Engineer: The surface this binder covers is a mostly helical patch of a Streptomyces SAV-6107-like HEPN domain-containing protein, formed by residues near both ends of the sequence. The binder is a 67-residue minibinder.

The target is: MTSSGSLAWWNEQLPPASRAVGTVQYALQQIDGLLDYVTGQRHIAPDVVANACVESFMVNVRLVADFLIKGHETKDLRAVDLLPGWESTGEAGERLAEWWDLASKHVMHMSRMRIPEELGAMQPLTETEFRQMAADCREVYQAFAAQYDTAP

The starting design is: MSRLAREFLKEILAVIAEDDEGTVEKLKKILLRMVEQVNEGELTSHALYILFKIMVKYVEEYNARHS

This is the structural model for those sequences.
């Protein structure tokens, strides 16, 4: 087959801002899809898979929060780069900034604690915390997207 | 979704419905036109990404049928 169906050409055409939006939307989809696993609502998984789900959840929360709230990275486009004057909203925005800190510390501690016997010493996050993280990510992103889609 | 984005969506769906040898090339041309509209400030990067996903899904399915 000489007419390649490779997605390389398609991906090359995406403007940087569209790629940034795509990355954040994918992270939000991962957060939502992992929620039942990290809260224990779906318990059919080996421990190593359950731990990987928590790690992935926290990495994606950090990615969403970094895009929406932190803005200190100079190499990646952020919400404020796409929508000048963007500010996070209300309590969800304040909590999302705190979730960024928590996710960053949690991921770093998990990395350092990759020795199996030490993993059980970490305090587990609660179901309420996981659900609030997911809700805050969605709420702040939805506020951004609503403003971005109506900008001239 | 803006009026322009809705117009692109209608065009994309009509082209996908043709589902023939020329469809992927027509979709590529639509993508390039949408990128120009984003560069000109007429289409948002968000709308472009949404429409891009629709076209890529078709292309993946097309490739699977002809691999």
């Amino acid at each position: 087959m000489t007419s390649s169906g490779s997605l390389a050409w398609w991906n090359e055409q995406l403007p940087p801002a569209s790629r940034a939006v795509g990355t954040v939307q994918y992270a939000l989809q991962q957060i939502d899809g992992l929620l039942d696993y990290v809260t224990g609502q779906r318990h059919i998984a080996p421990d190593v898979v359950a731990n990987a789900c928590v790690e992935s959840f926290m990495v994606n929360v950090r990615l969403v929060a970094d895009f929406l709230i932190k803005g200190h990275e100079t190499k990646d486009l952020r919400a404020v780069d796409l929508l000048p004057g963007w500010e996070s909203t209300g309590e969800a925005g304040e909590r999302l900034a705190e979730w960024w800190d928590l996710a960053s510390k949690h991921v770093m501690h998990m990395s350092r604690m990759r020795i199996p016997e030490e993993l059980g010493a970490m305090q587990p996050l609660t179901e309420t915390e996981f659900r609030q993280m997911a809700a805050d990510c969605r709420e702040v992103y939805q506020a951004f997207a609503a403003q971005y889609d109506t900008a001239p | 979704m803006s009026r322009l984005a809705r117009e692109f969506l209608k065009e994309i769906l009509a082209v996908i419905a043709e589902d023939d040898e020329g469809t992927v090339e027509k979709l590529k041309k639509i993508l390039l036109r949408m990128v120009e509209q984003v560069n000109e400030g007429e289409l948002t990067s968000h709308a472009l990404y949404i429409l891009f996903k629709i076209m890529v899904k078709y292309v993946e399915e097309y490739n699977a049928r002809h691999s």

How do they meet?

Analyst: Binder helix 2 lies against the target's Trp9, Trp10, Gln13 and Pro15. Helix 3 stretches from the target's Tyr148 and Asp149, past Ser18 and Gln25, to Trp10 and Leu7. Every structure and outcome here comes from computation, not from measurement. Each trial is compared with the baseline, the best design so far, and its swaps carry forward only if it improves on that design.

Engineer: Would Val35His, in binder helix 2, be expected to raise or lower binding?

Analyst: Lower it, most likely, and by a lot. Val35 rests against the target's Pro15, and a larger, more polar histidine may fit poorly against that nonpolar ring. That is an inference, since the variant has no reliable bound structure.

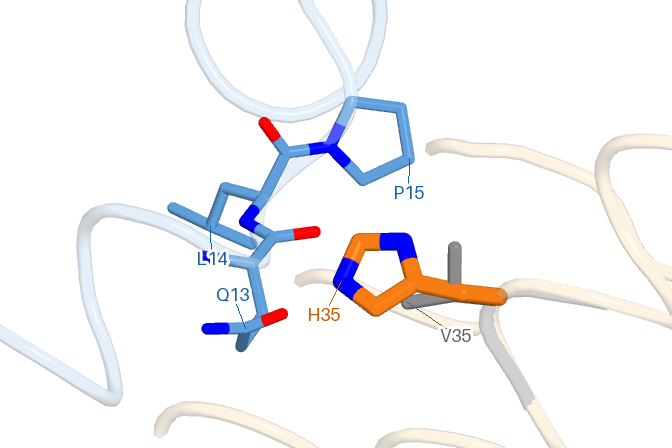
Val35His laid onto the earlier design's pose near target Gln13, Leu14 and Pro15, with the old side chain gray, the new one orange and target residues blue. Here and below, any dashes link polar atoms that lie close in one sampled model; the text goes by what most predictions agree on, which may be fewer bonds.

Engineer: Can Ser45Leu/His46Met, in helix 3, be regarded as beneficial?

Analyst: No, it is predicted to be inconsequential. Leu45 keeps the backbone hydrogen bond to target Ser18 but loses serine's bond to Tyr148. Met46 gives up histidine's hydrogen bonds to target Gln25 and Asp149, and lies against Val21 and Gln25. New contacts from binder Leu48 and Tyr49 to target Leu14 may offset those losses.

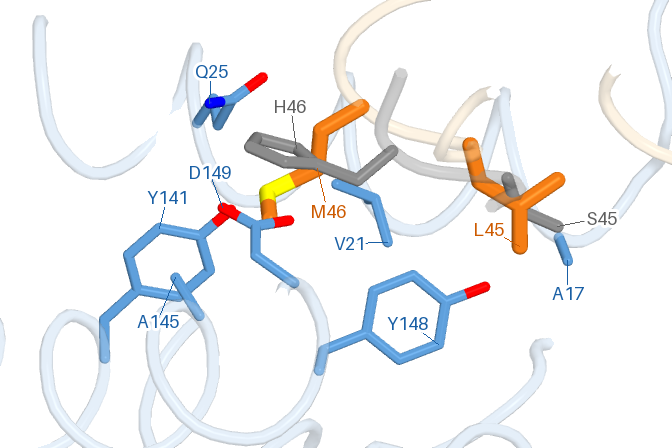
Ser45Leu/His46Met with target Ala17, Val21, Gln25, Tyr148 and Asp149.

Engineer: Does Leu31Arg/Phe52Ile improve affinity?

Analyst: No, predicted affinity drops sharply. Leu31 in helix 2 and Phe52 in helix 3 both touch the target's Trp10. The variant cannot be placed with confidence, but adding a charge to this hydrophobic cluster while removing an aromatic ring plausibly disrupts it.

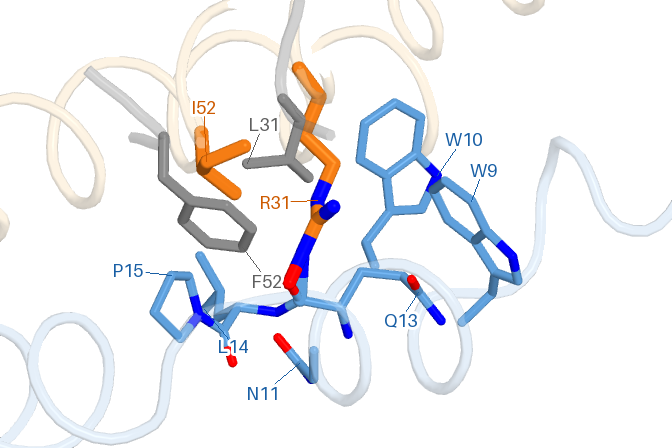
Leu31Arg/Phe52Ile with target Trp9, Trp10, Gln13 and Leu14.

Engineer: Would Lys28Val/Glu60Asp raise or lower binding?

Analyst: Lower it, the prediction says. Lys28 lies along target Trp9 and Trp10, while Glu60 reaches target Leu7. Long charged side chains can pack through their carbon stems, and these shorter ones may not reach, though their placement is uncertain.

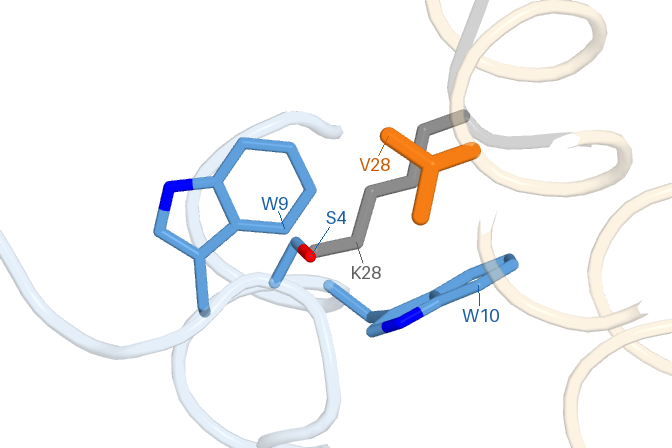
Lys28Val with target Ser4, Trp9 and Trp10.

Engineer: Is Tyr49Phe/Phe52Gln beneficial for engaging the target?

Analyst: No, it is predicted to be detrimental. Tyr49, which meets target Gly22 and Gln25, loses its hydroxyl. Phe52 becomes a polar amide where it meets target Trp10 and Leu14. The latter is the bigger chemical change, but no dependable pose emerges and the effects cannot be separated.

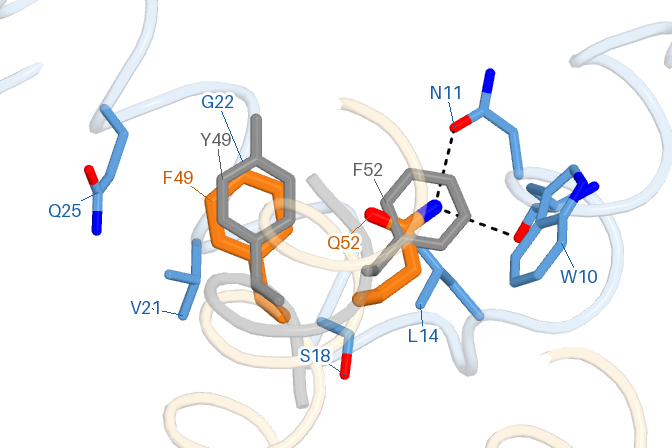
Tyr49Phe/Phe52Gln with target Trp10, Leu14, Gly22 and Gln25.

Engineer: Tell me whether Leu31Phe/Ser45Gly improves affinity.

Analyst: Yes, predicted affinity improves greatly, and this becomes the baseline. Phe31 keeps leucine's contacts with target Trp9, Trp10 and Gln13, and adds Leu14. Gly45 gives up serine's packing but makes backbone hydrogen bonds to target Ser18 and Tyr148, while binder Val38 now meets target Pro15. The ring may fill space better and glycine may let helix 3 settle closer, but neither swap can be credited alone.

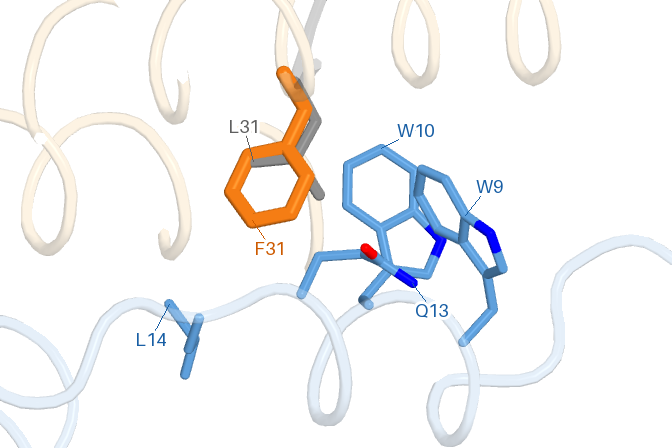
Leu31Phe with target Trp9, Trp10, Gln13 and Leu14.

Engineer: Which way would Lys28Tyr/Val38Phe be expected to move binding?

Analyst: Far down, most likely. Both swaps put bulky rings on helix 2, where Lys28 meets target Trp9 and Trp10 and Val38 meets target Pro15. Crowding is plausible, but there is no trustworthy structure to confirm it.

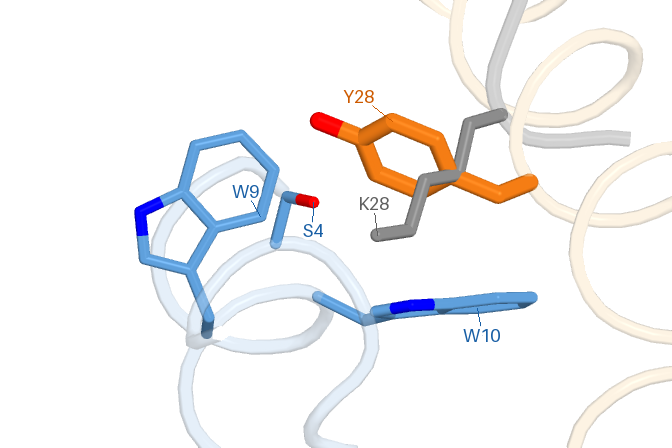
Lys28Tyr with target Ser4, Trp9 and Trp10.

Engineer: Can Val24Ile/Phe52Leu be counted as beneficial?

Analyst: No, it is modelled as detrimental. Val24 only grazes target Trp10, and Ile24 has no stable contact. Leu52 still meets target Trp10 and Leu14, but binder Tyr49 loses target Ser18 and binder Val56 loses Trp10. Phenylalanine's broad, flat ring may help seat the rest of helix 3.

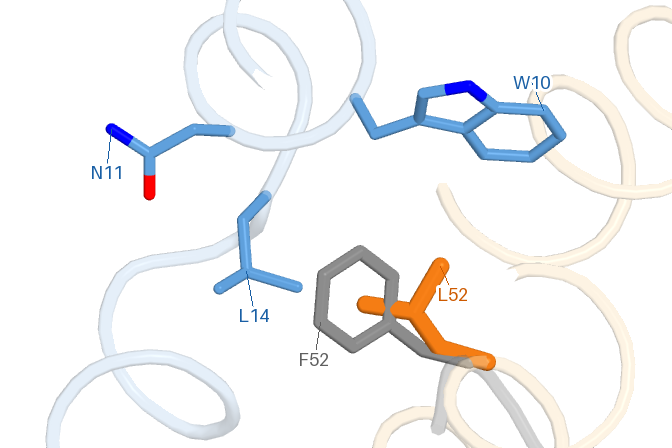
Phe52Leu with target Trp10, Asn11 and Leu14.

Engineer: Does Leu27Val/Lys28Leu improve affinity?

Analyst: No, computed affinity falls steeply. Leu27 sits against target Trp10, which the shorter valine hardly reaches. Leu28 keeps lysine's contacts with both target tryptophans and adds Ser4. Weaker packing at position 27 may be the cost, though losing lysine's charge could also matter.

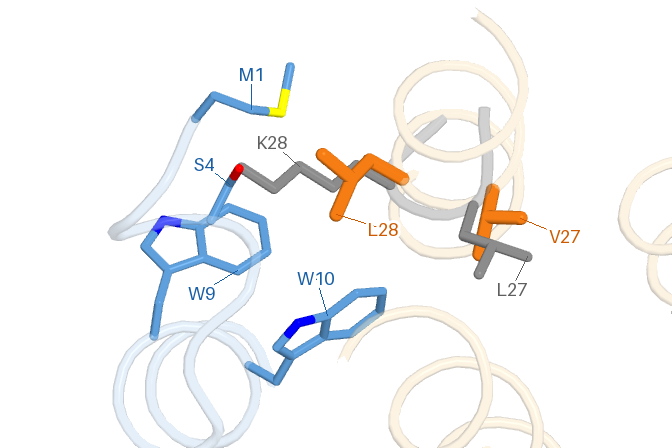
Leu27Val/Lys28Leu with target Met1, Ser4, Trp9 and Trp10.

Engineer: Would Val35Gln/Tyr49Phe raise or lower binding?

Analyst: It is expected to lower it greatly. In the baseline, Val35 touches target Pro15, and Tyr49 spans target Ser18, Val21, Gly22 and Gln25. The variant's pose is unresolved. As with histidine, a larger polar residue may not suit Pro15, but the missing tyrosine hydroxyl could contribute.

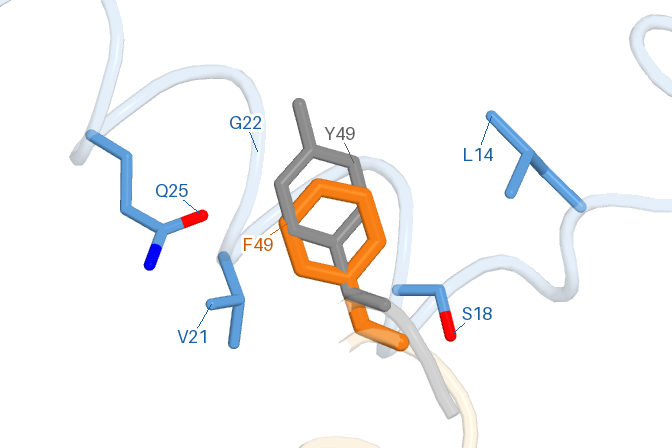
Tyr49Phe with target Leu14, Ser18, Val21, Gly22 and Gln25.

Engineer: Is Leu27Ile/Ala47Thr beneficial?

Analyst: No, the prediction is unfavorable. Ile27 only brushes target Trp10, while position 47 stays at the fringe of target Asp149. Binder Val56 and Glu60 both lose target Leu7. Isoleucine branches closer to the backbone than leucine, so shape may matter even at equal size.

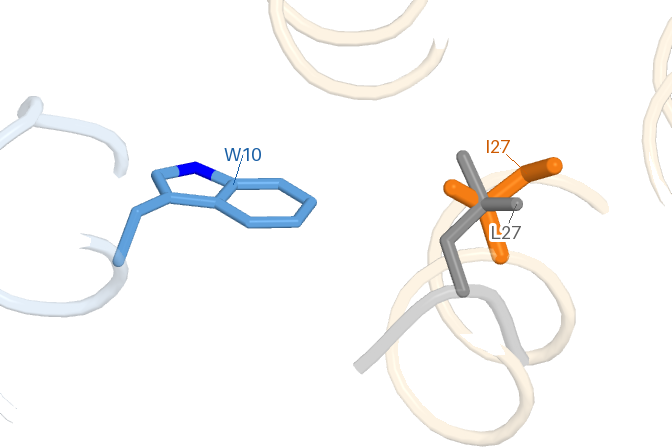
Leu27Ile with target Trp10.

Engineer: Does affinity improve with Ser2Phe/Phe52Trp?

Analyst: No, predicted affinity drops. Phe2, in a previously unengaged binder loop, reaches target Asp149 and Thr150. Trp52 keeps target Trp10 and Leu14, adds Asn11 and hydrogen-bonds to the Trp10 backbone. However, binder Val38 loses target Pro15. With so much gained, the contacts do not readily explain the drop.

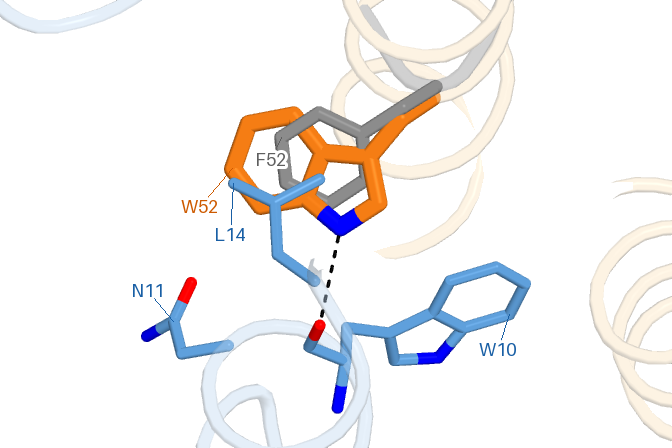
Phe52Trp with target Trp10, Asn11 and Leu14.

Engineer: Would Val56Phe, in helix 3, be expected to raise or lower binding?

Analyst: Lower it, most likely. Phe56 touches target Leu7 and Trp10 just as valine does, but binder Glu60, a turn along, loses Leu7. This swap stands alone, so the cost is its own. The ring probably adds bulk where valine already fits.

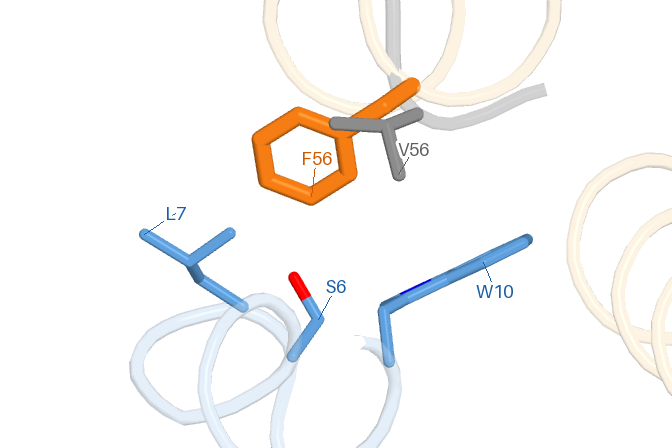
Val56Phe with target Ser6, Leu7 and Trp10.

Engineer: Can Thr44Ser/Tyr49Gln be regarded as beneficial?

Analyst: No, it is computed to be detrimental. Ser44, in the loop before helix 3, keeps target Tyr148 and adds a hydrogen bond to Asp149. Gln49 bonds to the target's Ser18 backbone but no longer touches Gln25, which bonds to binder Lys53 instead. Binder Val56 loses target Trp10. The new hydrogen bonds apparently do not repay the loss of the ring and its packing.

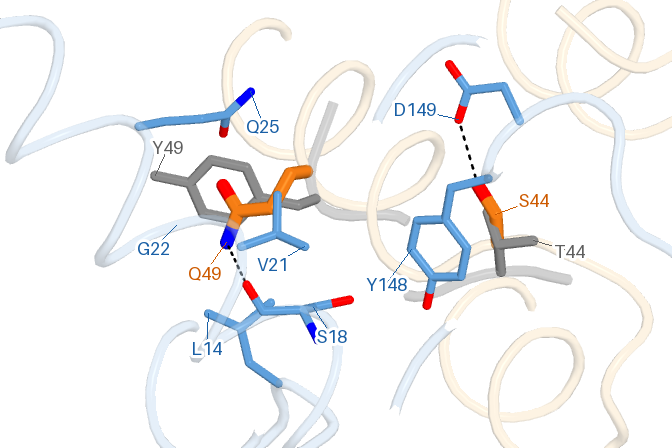
Thr44Ser/Tyr49Gln with target Ser18, Val21, Gly22, Gln25, Tyr148 and Asp149.

Engineer: Does Leu32Trp/Leu48Met improve affinity?

Analyst: No, modelled affinity drops a long way. Trp32 retains target Trp9 and Gln13, and Met48 retains target Pro15 while adding Ser18. Target Leu14 loses binder Phe31 and gains binder Tyr49. The new side chains may shift the fit, but these modest changes leave the size of the drop unexplained.

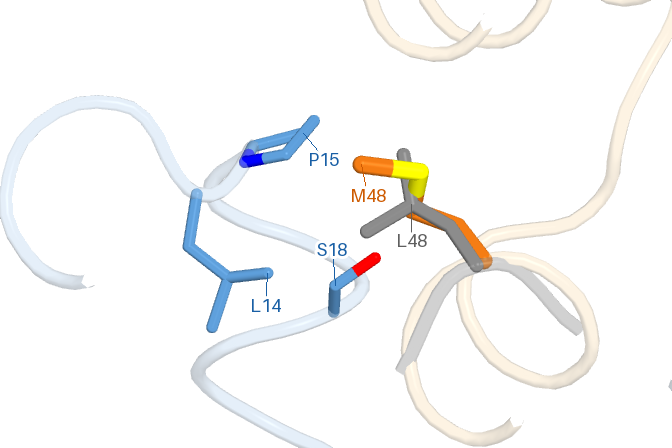
Leu48Met with target Leu14, Pro15 and Ser18.

Engineer: Would His46Tyr be expected to raise or lower binding?

Analyst: Raise it, most likely, so it joins the baseline. Tyr46 gives up histidine's hydrogen bonds to target Gln25 and Asp149, keeps the packing against Val21, Tyr148 and Asp149, and adds Ala145. The binder's Met1 backbone now bonds to Asp149, while binder Tyr49 loses Gln25. A larger ring seems to cover this surface better, consistent with flexible methionine bringing no gain in its earlier pairing.

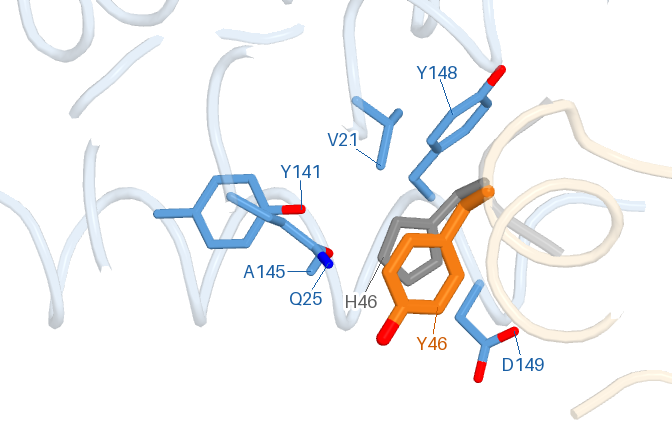
His46Tyr with target Val21, Gln25, Ala145, Tyr148 and Asp149.

Engineer: Is Leu27Phe/Asn63Tyr beneficial for engagement?

Analyst: No, it is predicted to do harm. Phe27 makes only glancing contact with target Trp10, and Tyr63 loses the hydrogen bond that Asn63 makes to target Ser6 in this baseline. Binder Tyr49 regains target Gln25, but binder Met55, Val56 and Val59 all lose Trp10, suggesting that the far end of helix 3 loosens.

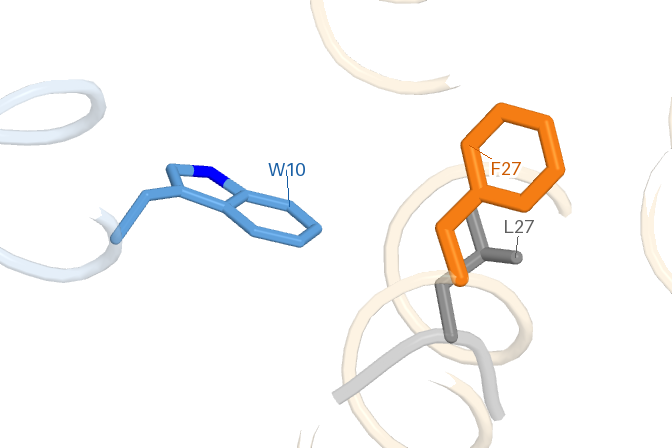
Leu27Phe with target Trp10.

Engineer: Tell me whether Thr44Ser/Ile50Glu improves affinity.

Analyst: Yes, predicted affinity improves, and both swaps enter the baseline. Ser44 rests on target Tyr148 as threonine does. Ile50 scarcely reaches target Gln25, whereas Glu50 hydrogen-bonds to it, as does binder Lys53. Binder Tyr49 also gains target Leu14 and Gln25. Polar partners plausibly suit that amide, and unlike the earlier Thr44Ser pairing, this one keeps the Tyr49 ring. Neither swap is tested alone, however.

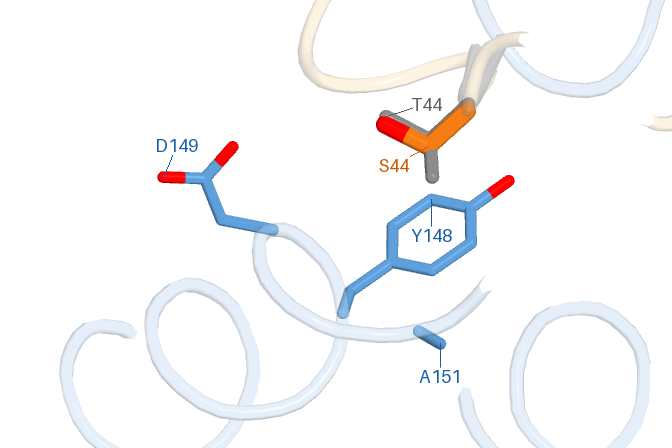
Thr44Ser with target Tyr148, Asp149 and Ala151.

Engineer: Would Glu36Lys/Glu42Lys raise or lower binding?

Analyst: Neither; predicted binding is about unchanged, and the baseline stays. Position 36 in helix 2 has no lasting target contact with either residue, and loop position 42 goes from none to skimming target Pro152. These charge reversals are probably too peripheral to matter.

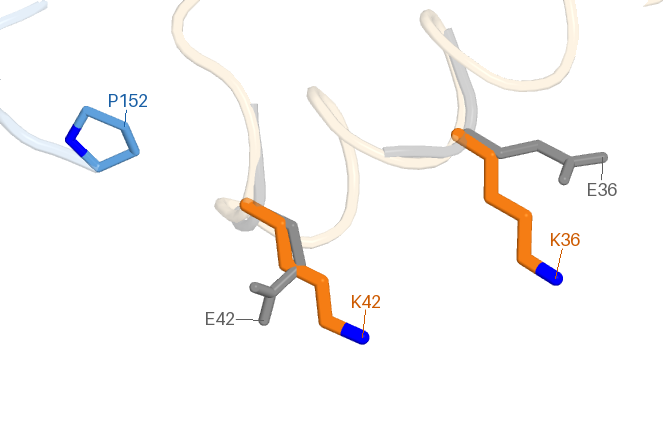
Glu36Lys/Glu42Lys with target Pro152.

Engineer: Which design is best overall?

Analyst: The one carrying Leu31Phe/Thr44Ser/Ser45Gly/His46Tyr/Ile50Glu. It is predicted to bind far better than the start, and its interface is modelled with confidence.

Its sequence is: MSRLAREFLKEILAVIAEDDEGTVEKLKKIFLRMVEQVNEGELSGYALYELFKIMVKYVEEYNARHS

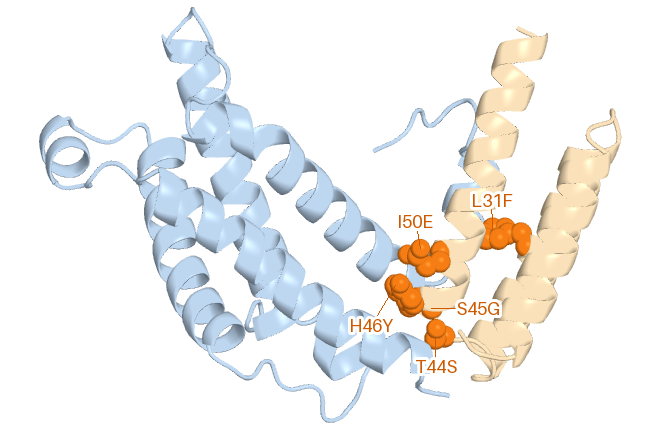
The whole final complex, with the target pale blue, the binder pale orange and side chains that differ from the start as orange spheres.

Engineer: What does this target want from a binder?

Analyst: The predictions favor closely fitted hydrophobic packing around target Trp9, Trp10, Leu14 and Pro15. On the binder, that means phenylalanine at 31 and 52, compact valines at 35, 38 and 56, leucines at 32 and 48, and the long stem of Lys28. Leucine is also favored at 27, although it is not among the final design's steady contacts.

Around the start of helix 3, they favor a small residue at 44 and glycine at 45, whose backbone bonds to target Ser18 and Tyr148. Tyrosines at 46 and 49 cover the neighboring target helices, and Glu50 and Lys53 give target Gln25 polar partners.

They disfavor polar or charged replacements at 31, 35 and 52, extra bulk at the valines, and resizing Phe52 or trading away the Tyr49 ring, even for new hydrogen bonds. Most of this rests on paired swaps. The preferences shown in isolation are valine over histidine at 35, valine over phenylalanine at 56, and tyrosine over histidine at 46.